# Designing a minibinder against bacterial ATP synthase subunit delta

The starting design is a 69-residue minibinder that lays two helices against the delta subunit of bacterial ATP synthase. All structures and binding effects here are computed, with no experimental measurements behind them.

Target: MASTDNQLSSRYAKAFLQVLNEIGKKDLEVFEQDLQTLQMLAQGEQGVFFASPLFSQEEKKLVLEKFCDAFHFQKESIAFIHALNENTHLSLLAEVAAFFTKERLAQENQIRVQLKTAYALESDQESRMTKIFETVFGKKVFIEKTVDPTLIGGISANVGGVVYDASIAGYLDRLEKQFNG

Starting design: MIKFRKERLEFLEKNIEKYEEKHEKFKKELKKNGSNKQIEKMIEVLEVFIKFLKEVYEFTKKAIEEARQ

Predicted starting complex, target first:
């Protein structure tokens, strides 16, 4: 049973994806390919080198660096891989890569809402806004929130480049009529 | 220590041989089954890794020779 390792692997994958989203990376498949390439090295008998007590962490790090350079890994992938190696968790890489792919695909199937508000939303207000957007769009919604005190009207939502003003309910109602009409 | 370094040489020799056997198996599979991007990638990964392990092997061997004076 590997449920504890699966939980840790999922946390690594989500953390890596979260960092990539925060720094604005959009072509996430490149990072997925980096993890998959390293997985080929770390899987099965190939991973015995990295698990061996005969080599220091510094020697393992050197081999990883040369491998990453040979395959031209993204800098962010290299940093993540070193974090796994420093925690002695390279053995999790196959599961981490699989969870990263799963999370990336789930993220691509969500509608992303960039929500600007004049004041910070309370958690219940955010939940209500999420449900409204999910009802209108018929999909799961991910809200990226920003507080902008200069905002007139209190709320601005950007969905796929389309901006909705402070009367979100009225605008969403108009969109519903468009889809039904 | 020379004993520890000899254990590293034995580990490397055994594993390099295994990786070279796997490498040849994938090369034969590619010839029989035609183009397969995943097999081609595995061949490339094995070639790079074997090269680096051989470098570690030669470095370790040289260190043993230097310790013997």
């Amino acid at each position: 049973m590997a449920s504890t390792d699966n939980q840790l692997s999922s946390r690594y994958a989500k953390a890596f994806l979260q960092v990539l989203n925060e720094i604005g990376k959009k072509d996430l498949e490149v990072f997925e390919q980096d993890l998959q390439t390293l997985q080929m090295l770390a899987q099965g008998e190939q991973g015995v080198f990295f698990a061996s007590p005969l080599f220091s962490q510094e020697e393992k790090k050197l081999v990883l660096e040369k491998f990453c350079d040979a395959f031209h890994f993204q800098k962010e992938s290299i940093a993540f891989i070193h974090a796994l190696n420093e925690n002695t968790h390279l053995s999790l890489l196959a599961e981490v890569a699989a969870f990263f792919t799963k999370e990336r695909l789930a993220q691509e199937n969500q509608i992303r809402v960039q929500l600007k508000t004049a004041y910070a939303l309370e958690s219940d207000q955010e939940s209500r806004m999420t449900k409204i957007f999910e009802t209108v769009f018929g999909k799961k919604v991910f809200i990226e929130k920003t507080v902008d005190p200069t905002l007139i009207g209190g709320i601005s939502a950007n969905v796929g480049g389309v901006v909705y003003d402070a009367s979100i309910a009225g605008y969403l109602d108009r969109l519903e009529k468009q889809f039904n009409g | 220590m020379i004993k520890f370094r000899k254990e590293r040489l034995e580990f490397l020799e055994k594993n390099i041989e295994k990786y070279e056997e796997k490498h040849e198996k994938f090369k034969k599979e590619l010839k029989k089954n035609g183009s397969n991007k995943q097999i081609e990638k595995m061949i490339e990964v094995l070639e790079v890794f074997i090269k680096f392990l051989k470098e570690v092997y030669e470095f370790t061997k040289k260190a043993i020779e230097e310790a013997r004076q």

The binder's first helix lies over target Val48, Phe49, Leu54 and Phe55, and its second over target Met40, Leu41, Phe67 and Phe71. Each variant mutates the binder and is compared with the working design, the best so far.

## Variant 1

Problem: Arg8 touches target Phe55 and pairs with Glu59, while Phe11 covers target Val48, Phe49, Ser52, Leu54 and Phe55. What does Arg8→Val/Phe11→Val do?

Solution: It ranks far worse and has no reliable pose. Valine is probably too small to replace the broad ring, though either mutation could be responsible.

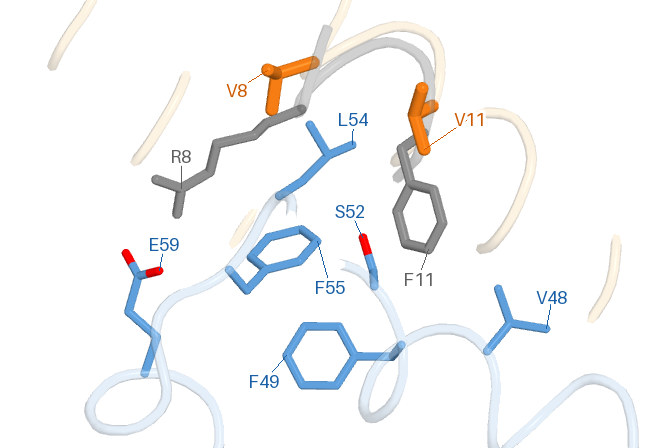
Arg8→Val/Phe11→Val overlaid on the earlier pose near target Phe49, Leu54, Phe55 and Glu59, with old side chains gray, new ones orange and target residues blue. Dashes in these pictures mark polar contacts in a single prediction; some don't hold up in repeat predictions, and the text doesn't count them.

## Variant 2

Problem: Val45 sits among target Met40, Leu41, Phe67 and Phe71, and Val56 grazes target Phe55. How does Val45→Tyr/Val56→Thr fare?

Solution: Binding is less likely, by the model, and the placement is uncertain. Tyrosine may crowd its site, or threonine may be too polar.

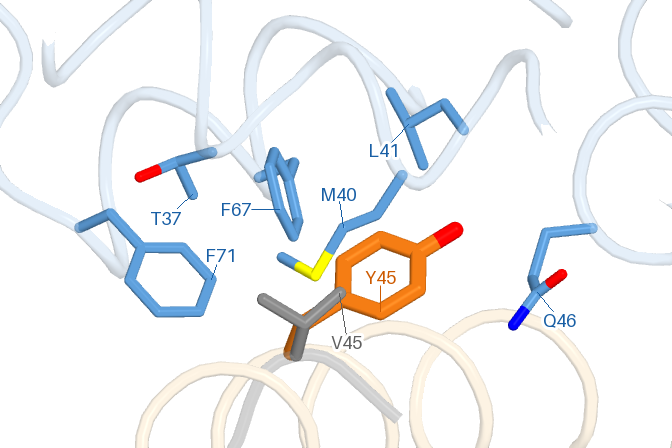
Val45→Tyr near target Met40, Leu41, Phe67 and Phe71.

## Variant 3

Problem: Leu12 rests on target Phe55. What follows from Leu12→Gln?

Solution: Predicted binding is much weaker, with no dependable pose. A polar amide presumably makes a poor partner for this ring.

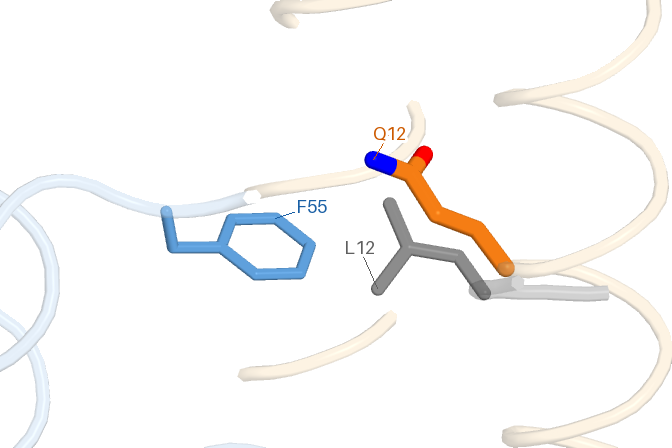
Leu12→Gln overlaid on the earlier pose beside target Phe55.

## Variant 4

Problem: Val56 only brushes target Phe55. What does Val56→Leu change?

Solution: It ranks better and becomes the working design. Leu56 meets target Phe49 and Phe55, probably filling space that valine cannot reach. Binder Arg8 also gains a hydrogen bond to the backbone of target Leu54.

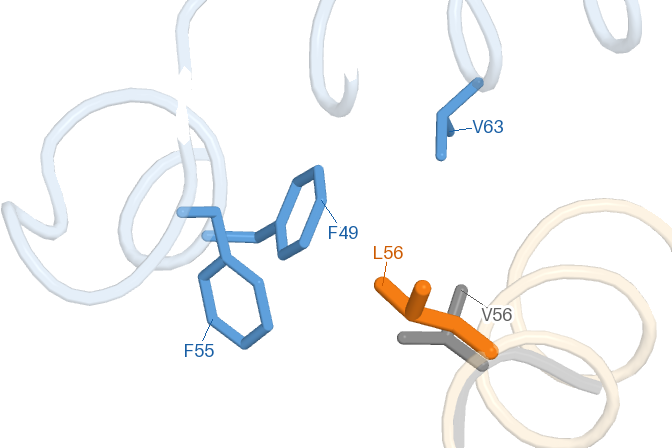
Val56→Leu with target Phe49, Phe55 and Val63.

## Variant 5

Problem: Met42 touches target Met40, and Val45 sits against target Met40, Leu41, Phe67 and Phe71. How does Met42→Leu/Val45→Trp compare?

Solution: The model finds it far less likely to bind and cannot place it reliably. Tryptophan's bulk is a plausible cause, but Leu42 may contribute.

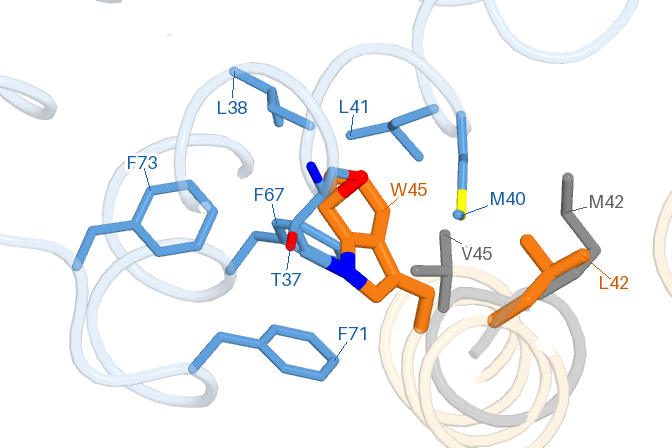
Met42→Leu/Val45→Trp near target Met40, Leu41, Phe67 and Phe71.

## Variant 6

Problem: Arg8 contacts target Leu54 and Phe55 and forms a salt bridge with target Glu59. What is the effect of Arg8→Gln?

Solution: The ranking is about level, so the working design stands. Gln8 keeps the packing and the hydrogen bond to target Leu54. Binder Arg5 takes over the salt bridge, which may make the charge at 8 dispensable.

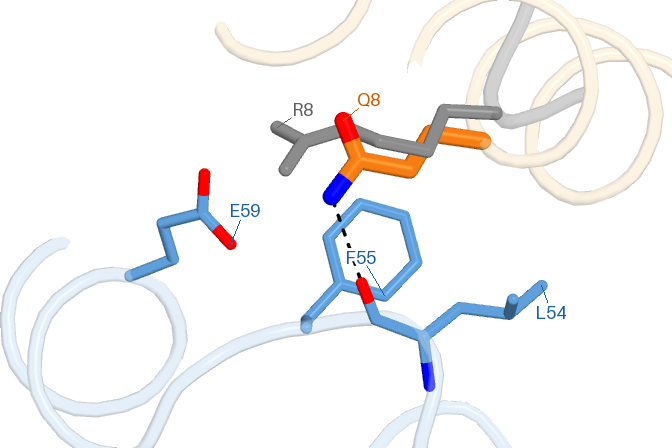
Arg8→Gln with target Leu54, Phe55 and Glu59.

## Variant 7

Problem: Phe4 leans on target Leu54, and binder Phe49 nestles against target Leu41, Phe49, Phe50 and Val63. What comes of Phe4→Tyr/Phe49→Asp?

Solution: It ranks much worse, without a credible pose. Burying a charge among nonpolar residues is the likelier cause, though the mutations are not separated.

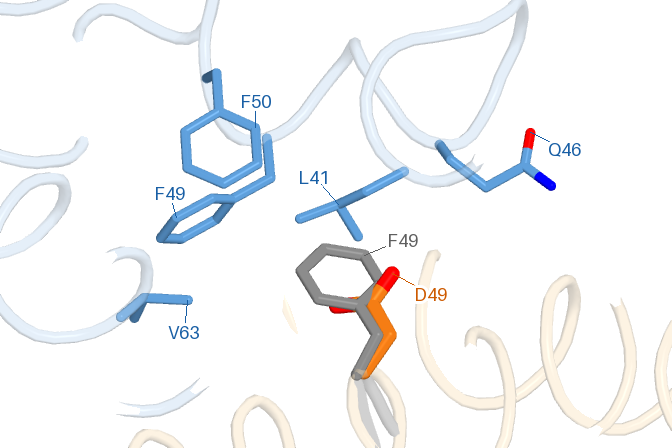
Phe49→Asp overlaid on the earlier pose near target Leu41, Phe49, Phe50 and Val63.

## Variant 8

Problem: Leu46 lies against target Gln46. How does Leu46→Ala fare?

Solution: It is predicted to bind more weakly. Ala46 seems too short to hold a contact, and binder Arg8 loses its hydrogen bond. A new salt bridge from binder Lys18 to target Glu45 does not compensate.

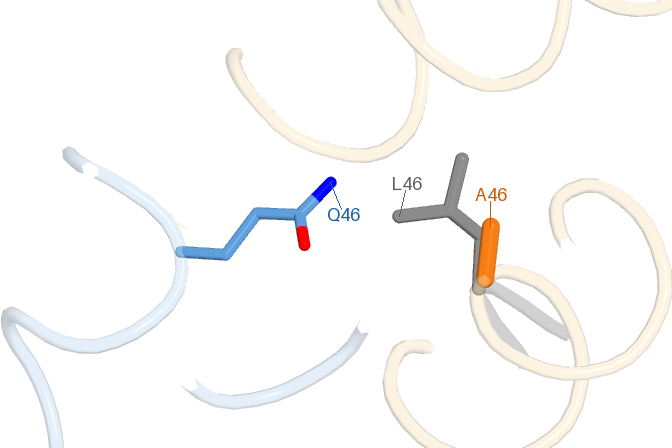
Leu46→Ala beside target Gln46.

## Variant 9

Problem: Lys41 touches target Thr37 and Met40, and Leu53 touches target Phe49. What does Lys41→Leu/Leu53→Asn do?

Solution: The variant ranks far worse, and its pose is unresolved. Asparagine may suit the aromatic neighbor poorly, but losing the lysine could also matter.

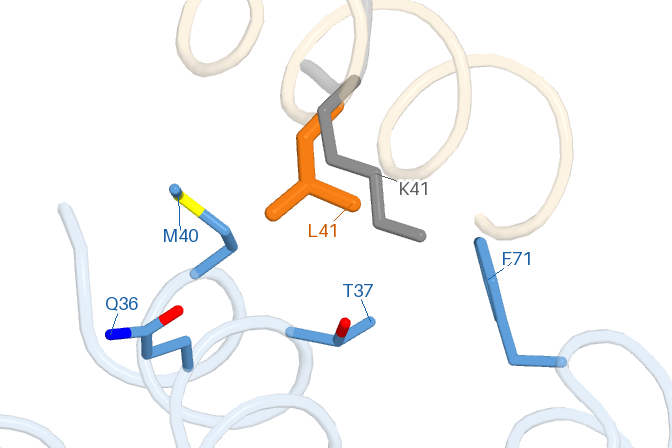
Lys41→Leu near target Thr37, Met40 and Phe71.

## Variant 10

Problem: Val45 occupies the patch around target Leu41 and Phe67, while Leu56 meets target Phe49 and Phe55. What about Val45→Phe/Leu56→Glu?

Solution: Binding becomes much less likely, by the model, and no firm pose emerges. Crowding at 45 and a charge against aromatic rings could each explain this.

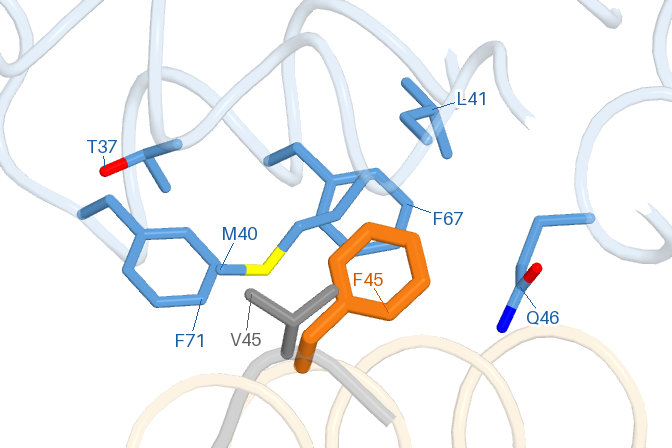
Val45→Phe near target Met40, Leu41, Phe67 and Phe71.

## Variant 11

Problem: Arg8 engages target Leu54, Phe55 and Glu59, whereas Thr60 has no lasting target contact. How does Arg8→Gln/Thr60→Ile compare?

Solution: Predicted binding is tighter, and both mutations enter the working design. Gln8 hydrogen-bonds to target Leu54 and Glu59, binder Arg5 pairs with that glutamate, and binder Leu12 reaches target Phe49. Since Arg8→Gln alone was neutral, Ile60 probably matters, though its faint contact with target Phe55 explains little.

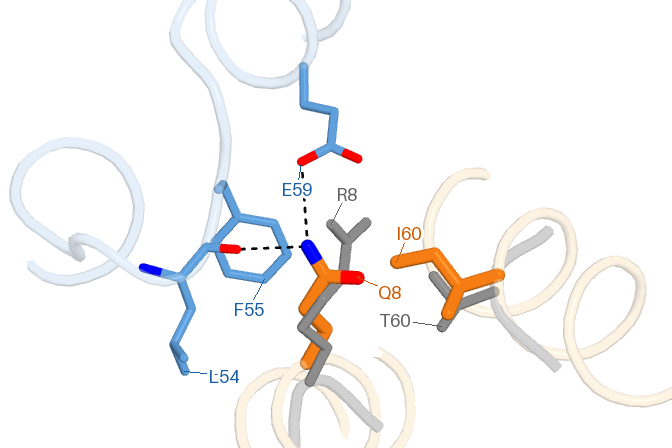
Arg8→Gln/Thr60→Ile with target Leu54, Phe55 and Glu59.

## Variant 12

Problem: Tyr19 touches target Glu45 and Gln46 and hydrogen-bonds to the former's backbone, while Glu20 has no stable target contact. What does Tyr19→Asn/Glu20→Lys change?

Solution: Predicted binding is essentially unchanged, and neither mutation is kept. Asn19 only skims those residues and Lys20 makes no steady contact, suggesting that the tyrosine contributes little.

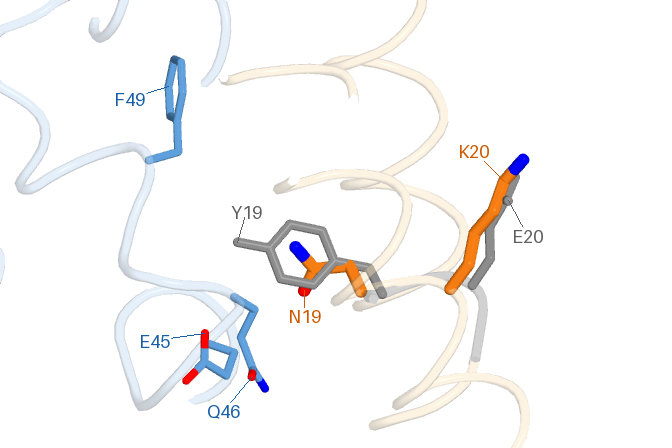
Tyr19→Asn/Glu20→Lys near target Glu45, Gln46 and Phe49.

## Variant 13

Problem: Leu53 presses on target Phe49. What follows from Leu53→Ser?

Solution: This one ranks worse. Ser53 loses the contact, probably because it is too short and polar to cover the ring.

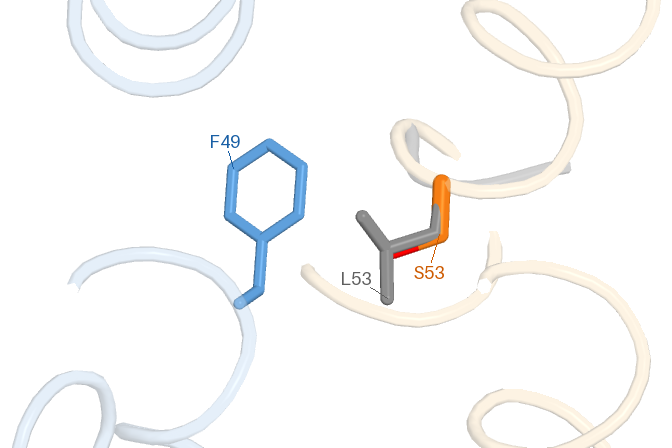
Leu53→Ser beside target Phe49.

## Variant 14

Problem: Leu12 now spans target Phe49 and Phe55. How does Leu12→Gly fare?

Solution: The model predicts far weaker binding. Glycine touches neither ring consistently and may also loosen the helix. Together with Leu12→Gln, this suggests a need for a sizable nonpolar side chain.

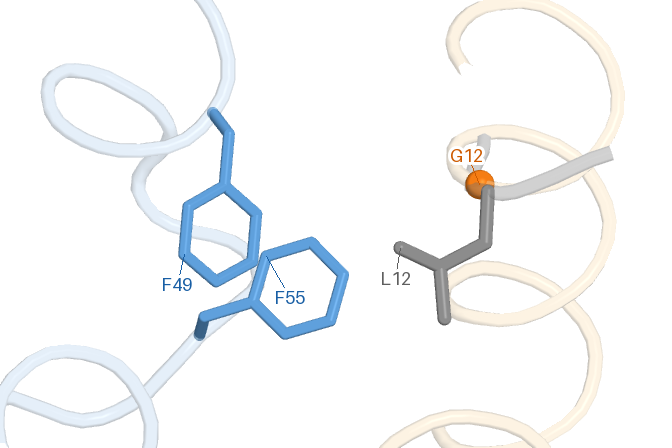
Leu12→Gly near target Phe49 and Phe55.

## Variant 15

Problem: Phe52 lies across target Lys66, Phe67 and Ala70. What is the effect of Phe52→Ala?

Solution: The variant is more likely to bind, by the model, and becomes the working design. Ala52 meets target Val63 and Lys66, while binder Val45, Val48 and Leu53 gain contacts with target Phe71, Ala70 and Val63, respectively. Removing the ring may let the helix settle closer.

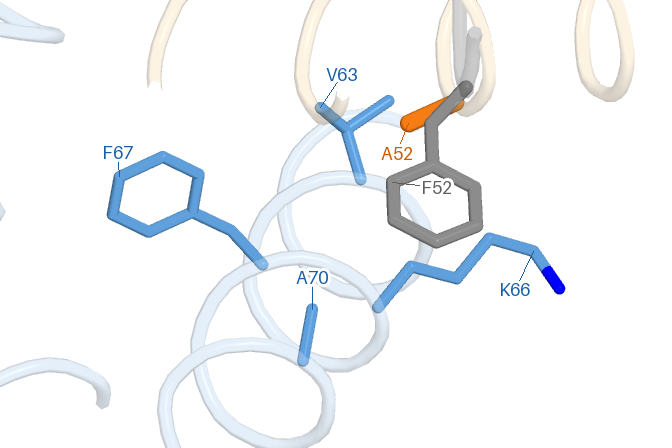
Phe52→Ala with target Val63, Lys66, Phe67 and Ala70.

## Variant 16

Problem: Tyr19 contacts target Glu45 and Gln46, and Glu44 rests on target Phe71. What does Tyr19→Thr/Glu44→Thr do?

Solution: It ranks better, and both mutations are carried forward. Thr19 hydrogen-bonds to target Gln46, and Thr44 stays on target Phe71. Binder Lys41 gains a hydrogen bond to target Thr37, and packing shifts along the second helix. The new bonds may help, but neither mutation can be credited alone.

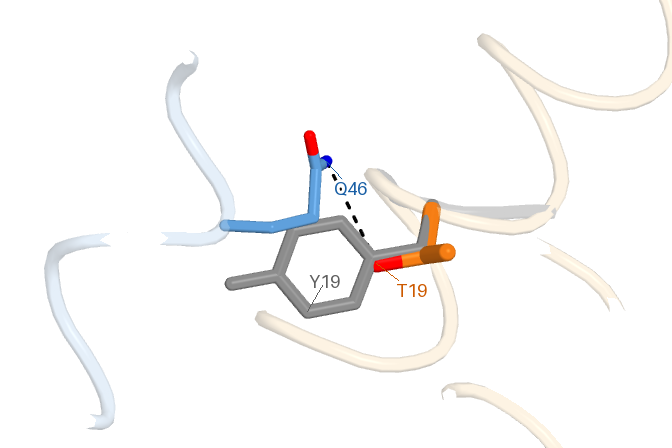
Tyr19→Thr beside target Gln46, with the old binder overlaid on the new pose.

## Variant 17

Problem: Phe4 touches target Leu54, and Thr44 touches target Phe71. How does Phe4→His/Thr44→Arg compare?

Solution: The ranking hardly moves, and the working design is retained. His4 and Arg44 keep those contacts and add hydrogen bonds to the backbones of target Leu54 and Ala70, respectively. Such bonds may gain little where water competes for them.

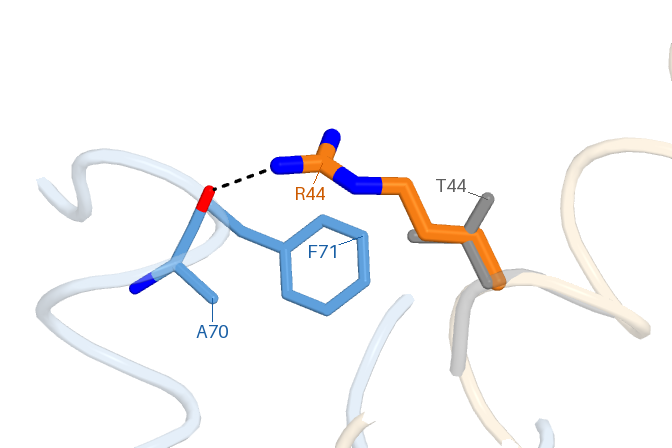
Thr44→Arg with target Ala70 and Phe71.

## The final design

The best design is variant 16, which carries Arg8→Gln/Tyr19→Thr/Glu44→Thr/Phe52→Ala/Val56→Leu/Thr60→Ile. It ranks far better than the start, and its interface is predicted with confidence.

Final design: MIKFRKEQLEFLEKNIEKTEEKHEKFKKELKKNGSNKQIEKMITVLEVFIKALKELYEFIKKAIEEARQ

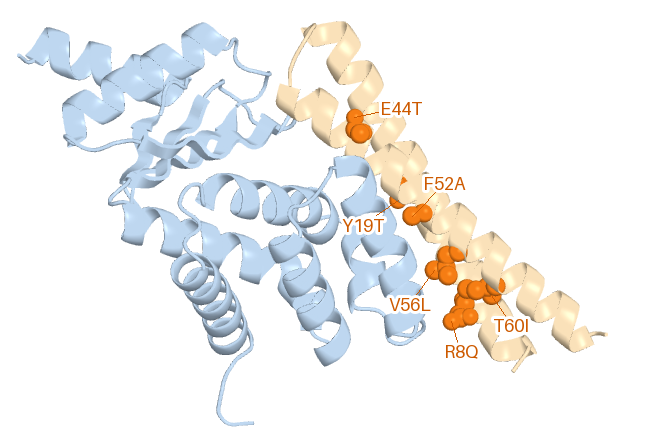
The final complex, with the target pale blue, the binder pale orange and side chains that differ from the start as orange spheres.

## What this target wants

The predictions favor nonpolar cover for target Phe49 and Phe55, supplied by binder Leu12, Leu53 and Leu56. Binder Phe11 and Phe49 also appear central, although each was changed only alongside another residue. Leucine is preferred to alanine at binder position 46.

Against the target helix running from Val63 to Phe71, the predictions favor small side chains: alanine at binder position 52 and, less certainly, valine at 45, where every aromatic replacement fared worse in a double mutant.

The rim accepts polar residues. Binder Arg5 and Gln8 engage target Glu59, while binder Thr19, Lys41 and Glu55 meet target Gln46, Thr37 and Lys66, respectively. Extra hydrogen bonds do not guarantee a gain, however. The predictions argue mainly against polar or shortened side chains over the target's Phe49 and Phe55, and against bulk at binder positions 45 and 52.